The target is cysteinyl-tRNA synthetase.

Target sequence: MMEFNMFNYLKLKGLDNSELAKHFEKIDETNENINSILEKNPGAILKEIKVTYLDEEKKHIQFDINIEVVNN

Starting nanobody sequence: QLQLVESGGGLVQPGGSLRLSCAASGFTFSDDWMAWVRQPHGKGLEYIATIYEDSSDIYYSDSVKGRFTISRDNAKNTLYLQMNSLKPEDTAMYYCARLGSPKSPGLYYKGQGTQVTVSS

Here is the predicted structure of the unmutated complex.
């Protein structure tokens, strides 16, 4: 089973528990979306997740997900 | 088979206390970061407490800090949440969640939940 754990990924990228808590719903949703794409597209490769805060107070996080889908 | 089973929810008056339990199986519980999350009816998930595999680091959201206590018993594969001074805004479905860790990078998984209702 090739599945992705967004929470573990973000902890490894250095987000602390406060950051994870503040954005939990978006992280949970992103985890589901990534795994749905990987399940529906065998051979897809998760290339990059770019994490950006859209404001200085870190109230708005953005995830830019780069998944390469190979048709073969 | 990975399984998280929450229990201990119920109806309680404001100011009351409840203790939630989460029985874990199908993974090495003692290796994983665990969390409690909640979802009020019709609202989004709220991350309320997390605990490292050896209880060395514990986090609480501001909404529950000072009132709730997360703990774990690795010998019994059980996660706990002691909830004191309960308020109506604590009414929600409470879920036990496996977050994984660098040592045991497994699936993020939420249990089925246990309902907590705080009402007069």
């Amino acid at each position: 089973m090739m599945e992705f754990n967004m929470f573990n990924y973000l902890k490894l990228k250095g987000l602390d528990n406060s950051e994870l808590a503040k954005h939990f719903e978006k992280i949970d949703e992103t985890n589901e979306n990534i795994n749905s794409i990987l399940e529906k597209n065998p051979g897809a490769i998760l290339k990059e997740i770019k994490v950006t805060y859209l404001d200085e107070e870190k109230k708005h996080i953005q995830f830019d997900i780069n998944i390469e889908v190979v048709n073969n | 088979q990975l399984q998280l089973v929450e229990s201990g929810g119920g109806l309680v008056q404001p100011g009351g206390s409840l203790r939630l339990s989460c029985a874990a199986s199908g993974f090495t519980f003692s290796d994983d970061w665990m969390a409690w999350v909640r979802q009020p009816h019709g609202k989004g998930l709220e991350y309320i407490a997390t605990i490292y595999e050896d209880s060395s680091d514990i986090y609480y959201s501001d909404s529950v800090k000072g009132r709730f206590t997360i703990s774990r018993d690795n010998a019994k594969n059980t996660l706990y949440l002691q909830m004191n001074s309960l308020k109506p805004e604590d009414t929600a479905m409470y879920y036990c969640a496996r977050l994984g860790s660098p040592k045991s990078p497994g699936l993020y998984y939420k249990g089925q939940g246990t309902q907590v209702t705080v009402s007069s």

All structures and effects on binding here are computed predictions, presumably reasonable guesses but not measurements.

The first variant changes binder Tyr108 to Val and is predicted to bind worse than the start, which remains the working design. The tyrosine lies against target Phe7, Phe24, Asp28 and Asn31 and hydrogen-bonds to Asp28. Valine gives no reliable model of the complex, perhaps because it lacks both the reach and the hydroxyl.

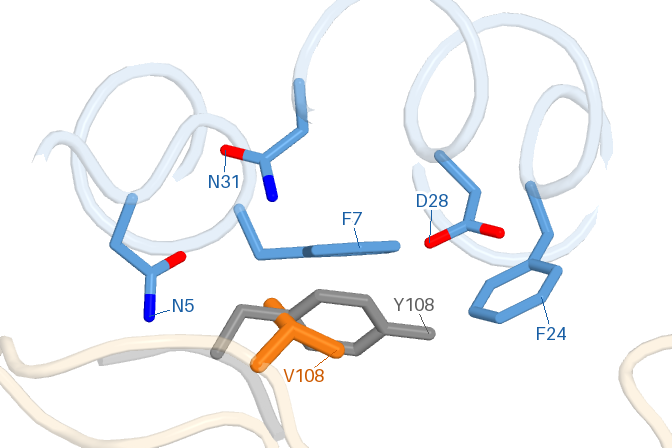
Tyr108 to Val, with the old side chain in gray, the new one in orange, and target residues including Phe7, Phe24 and Asp28 in blue. Only one of the repeated predictions is pictured each time, with dashes for its possible hydrogen bonds; the text goes by what most predictions agree on, which may be fewer bonds.

Binder Glu53 to Asp is predicted to be tolerated, with essentially no change, and is not adopted. Neither acid has a steady contact with the target, so shortening the side chain probably matters little.

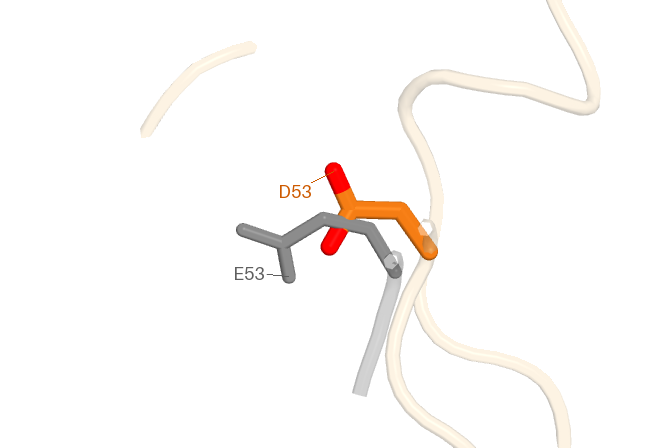
Glu53 to Asp, with no target residue near enough to draw.

Together, binder Gly106 to Asn, Leu107 to Val and Tyr108 to Met are predicted to weaken binding. In the working design, the Gly106 backbone hydrogen-bonds to target Asn5, Leu107 rests on target Glu3, and Tyr108 meets the target's aromatic patch at Phe7 and Phe24. The variant cannot be placed with confidence, and no single mutation can be blamed.

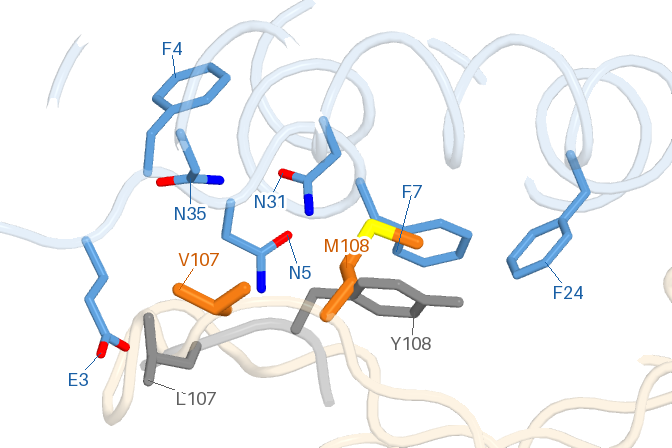
Tyr108 to Met and Leu107 to Val, near target Glu3, Asn5, Phe7 and Phe24.

With binder Tyr108 to Arg, the modelled interaction gets weaker. Arginine could in principle pair with target Asp28, but no dependable binding mode emerges. A flexible, charged chain may be a poor substitute for a ring against target Phe7 and Phe24.

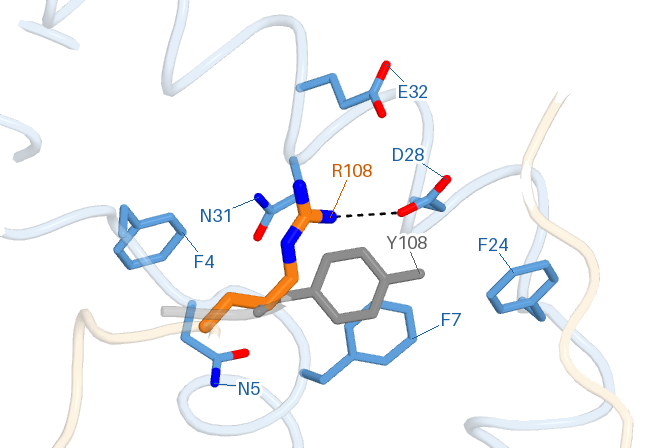
Tyr108 to Arg, near target Phe7, Phe24, Asp28 and Glu32.

Changing binder Tyr108 to Trp is predicted to be damaging, and the binder's placement becomes uncertain. Aromatic character alone seems insufficient: tyrosine's size and its hydrogen bond to target Asp28 may both matter.

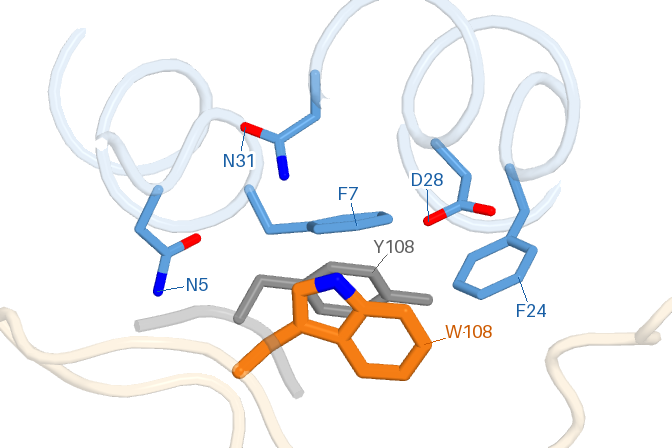
Tyr108 to Trp, near target Phe7, Phe24, Asp28 and Asn31.

The variant combining binder Ser56 to Asp, Pro102 to Glu and Leu107 to Gly is predicted to bind better and becomes the working design. Position 56 has no steady contact before or after. Glu102 gives up proline's contact with target Leu12, and Gly107 only grazes target Glu3 and Asn5, where leucine rested on Glu3. Elsewhere, binder Tyr52 gains packing against target Asn17. The loop may settle differently, but the contacts do not clearly explain the gain or assign it to one mutation.

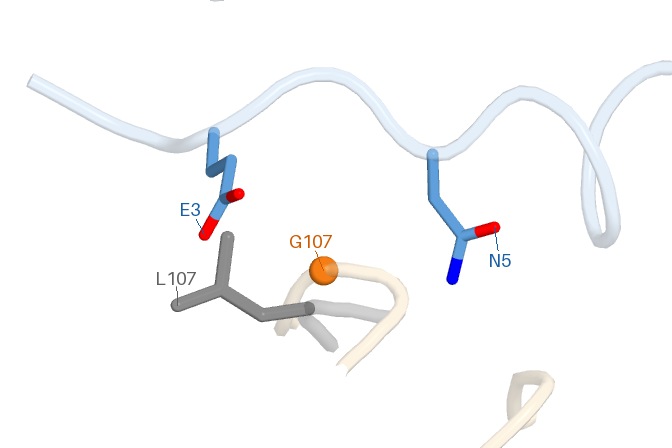
Leu107 to Gly, beside target Glu3 and Asn5.

Binder Arg98 to Leu with Gly107 to Ala is predicted to weaken binding greatly. Arg98 only brushes target Asn5, and Gly107 makes similarly faint contact with target Glu3 and Asn5, yet the variant has no convincing bound arrangement. One or both of the replaced residues may support the shape of the binding loop.

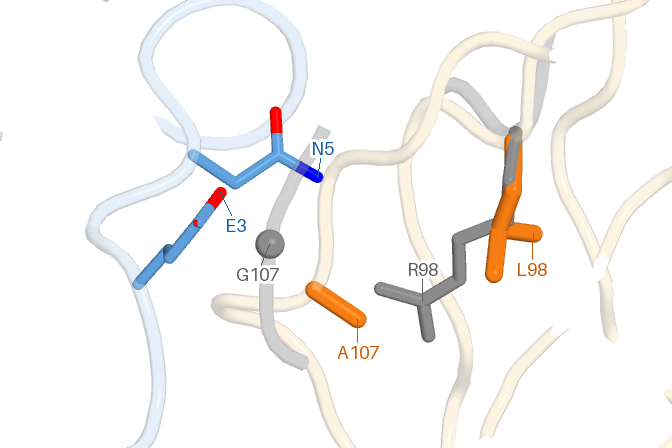
Gly107 to Ala and Arg98 to Leu, with target Glu3 and Asn5.

A variant with binder Gly100 to Lys and Ser101 to Thr is predicted to bind far worse. Both original residues lightly touch target Asn8, and Gly100 also skims target Asn5. Larger side chains may crowd this stretch of loop, although the new complex is too uncertain to show it.

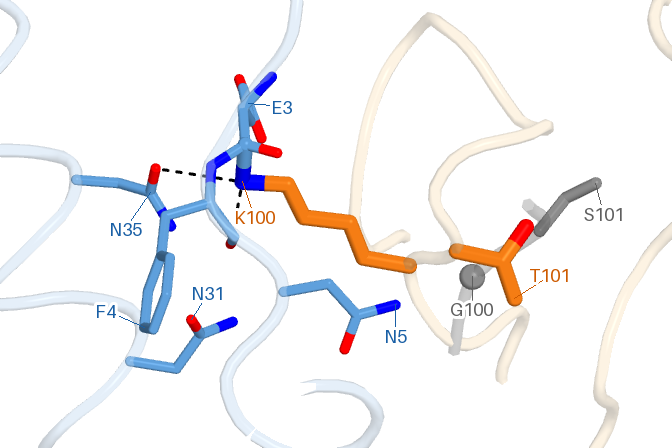
Gly100 to Lys and Ser101 to Thr, with the old binder laid onto the new pose, near target Glu3, Phe4, Asn5 and Asn31.

Mutating binder Leu99 to Phe makes the modelled interaction weaker. The residue keeps its backbone hydrogen bond to target Asn5 and its contact with target Phe7, and now reaches target Phe24. However, binder Tyr108 loses its own contact with Phe24, which suggests that the new ring competes with a neighbour for space.

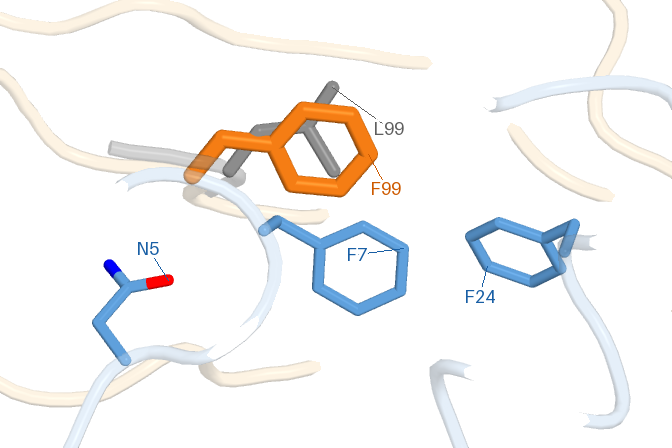
Leu99 to Phe, with target Asn5, Phe7 and Phe24.

The combination of binder Trp33 to Ser, Gly100 to Tyr and Gly107 to Phe is predicted to be severely damaging. It removes a broad ring from target Asn8 and Lys11 and puts bulky rings where glycines hardly met the target. Either kind of change could explain why no trustworthy complex results.

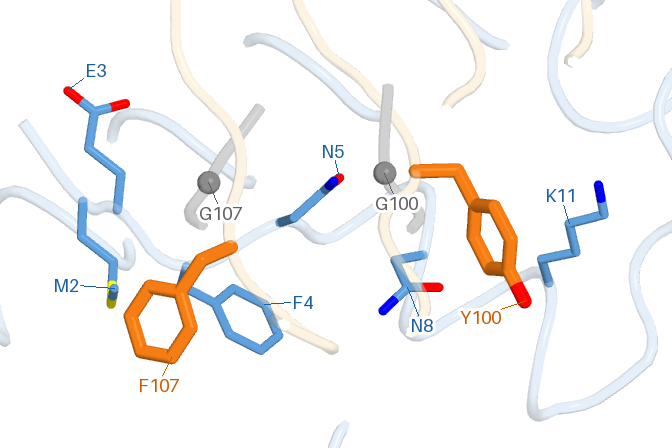
Gly107 to Phe and Gly100 to Tyr, near target Glu3, Asn5, Asn8 and Lys11.

Binder Leu99 to Met plus Tyr108 to Met is predicted to weaken binding. Met99 preserves leucine's contacts. Met108 still covers target Phe7 and Phe24 but loses Asn31 and Asp28, hydrogen bond included. Binder Leu45 also leaves Asp28, while binder Tyr47 gains a hydrogen bond to target Asn17 and contact with target Leu20. The losses around Asp28 are a plausible cause, though neither mutation is tested alone.

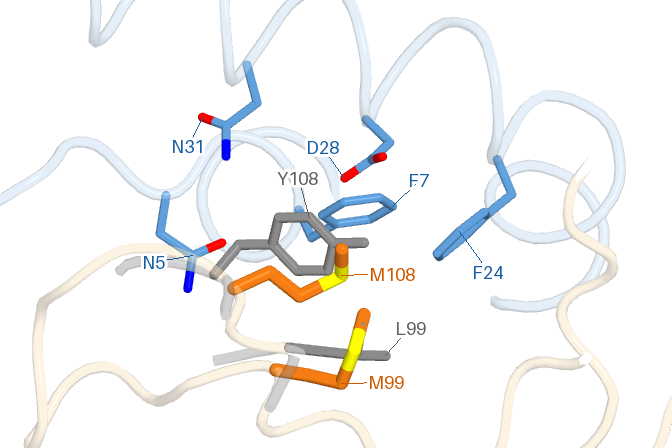
Tyr108 to Met and Leu99 to Met, near target Phe7, Phe24 and Asp28.

With binder Tyr52 to His, Gly100 to Ser and Glu102 to Asp, the modelled interaction gets much weaker. In the working design, Tyr52 lies against target Lys11 and Asn17 and hydrogen-bonds to both, whereas Gly100 makes only glancing contact and Glu102 has no steady partner. The variant's position is unresolved, so lost tyrosine contacts cannot be separated from effects on loop shape.

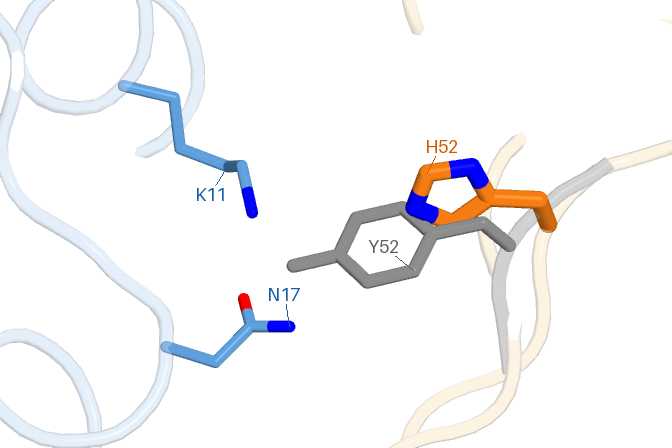
Tyr52 to His, with target Lys11 and Asn17.

Pairing binder Tyr52 to Phe with Glu53 to Asp is predicted to strengthen binding greatly, and both mutations enter the working design. Without the hydroxyl, residue 52 loses its hydrogen bonds to target Lys11 and Asn17 and sits against Asn17 and the hydrophobic Leu20. Asp53 has no steady contact. The binder seems to shift: its Ala35 meets target Phe24, and its Tyr47 gains packing and a backbone hydrogen bond with target Glu25, while its Tyr108 leaves target Phe24 and Asn31.

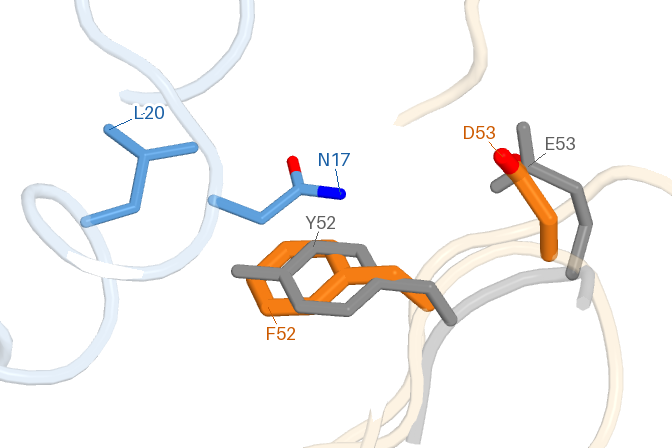
Tyr52 to Phe and Glu53 to Asp, with the old binder laid onto the new pose, beside target Asn17 and Leu20.

Changing binder Phe52 to Tyr is predicted to be highly damaging, so phenylalanine stays. Tyrosine hydrogen-bonds to target Lys11 again but leaves Asn17 and Leu20. Binder Ala35 and Tyr47 lose their new Phe24 contact and Glu25 hydrogen bond, respectively, although binder Tyr108 recovers its earlier packing. Because Asp53 is retained, this variant isolates the hydroxyl, which appears to favor a poorer seating of the whole binder.

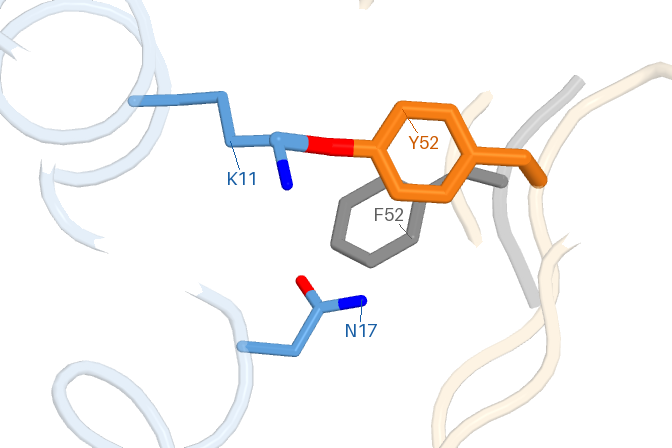
Phe52 to Tyr, with the old binder laid onto the new pose, beside target Lys11 and Asn17.

Binder Leu99 to Val is predicted to be advantageous and joins the working design. Valine keeps the backbone hydrogen bond to target Asn5 and the contacts leucine now makes with target Phe7 and Phe24. Binder Tyr108 regains target Phe24 and Asn31, and binder Trp33 trades target Asn8 for Phe7. The shorter side chain probably leaves room for these rings, the reverse of what phenylalanine seems to do here.

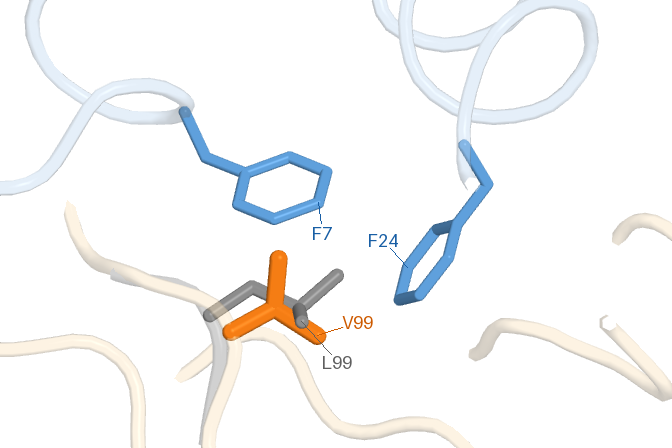
Leu99 to Val, with target Phe7 and Phe24.

The variant carrying binder Thr50 to Leu and Tyr108 to Trp is predicted to bind far worse. Leu50 keeps threonine's contact with target Phe24 and adds target Ala21, which binder Tyr47 loses. Trp108 covers target Phe7 and Phe24 but no longer touches Asn31 or Asp28, and binder Lys110 loses its salt bridge to Asp28. The missing polar bonds may be costly, but Leu50 could also contribute.

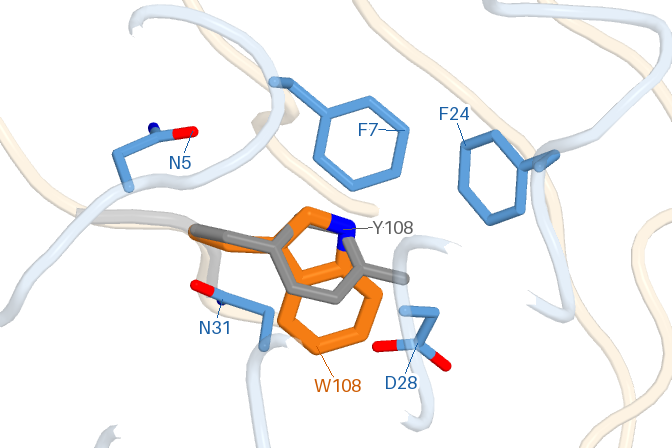
Tyr108 to Trp, with target Asn5, Phe7, Phe24, Asp28 and Asn31.

The best design carries Tyr52 to Phe, Glu53 to Asp, Ser56 to Asp, Leu99 to Val, Pro102 to Glu and Leu107 to Gly. Its interface is confidently modelled, and it is predicted to bind far better than the start.

Final sequence: QLQLVESGGGLVQPGGSLRLSCAASGFTFSDDWMAWVRQPHGKGLEYIATIFDDSDDIYYSDSVKGRFTISRDNAKNTLYLQMNSLKPEDTAMYYCARVGSEKSPGGYYKGQGTQVTVSS

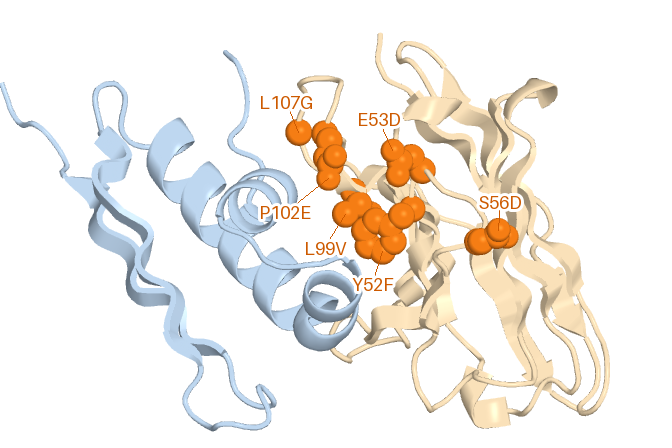
The final complex, with the target in pale blue, the binder in pale orange, and side chains that differ from the start as orange spheres.

The predictions favor a binder that covers the target's hydrophobic helical face at Phe7, Leu20, Ala21 and Phe24. Binder Trp33, Tyr47, Phe52, Tyr59 and Tyr108 supply rings, while the smaller Ala35, Val37, Thr50 and Val99 fit around target Phe24. The clearest preferences are a ring without a hydroxyl at 52, a compact hydrophobic side chain at 99, and tyrosine at 108, which combines packing with a hydrogen bond to target Asp28.

Polar contacts surround this core in the final model. Binder Val99 and Gly106 make backbone hydrogen bonds to target Asn5, as binder Ser101 does to target Asn8. Binder Asp57 hydrogen-bonds to target Asn17, binder Glu102 pairs with target Lys11, and binder Lys110 pairs with target Asp28 and Glu32.

The predictions argue against replacing binder Tyr108, restoring the hydroxyl at 52 or placing phenylalanine at 99. They also favor keeping the binder's glycines at 100, 106 and 107, though that evidence comes only from combined mutations.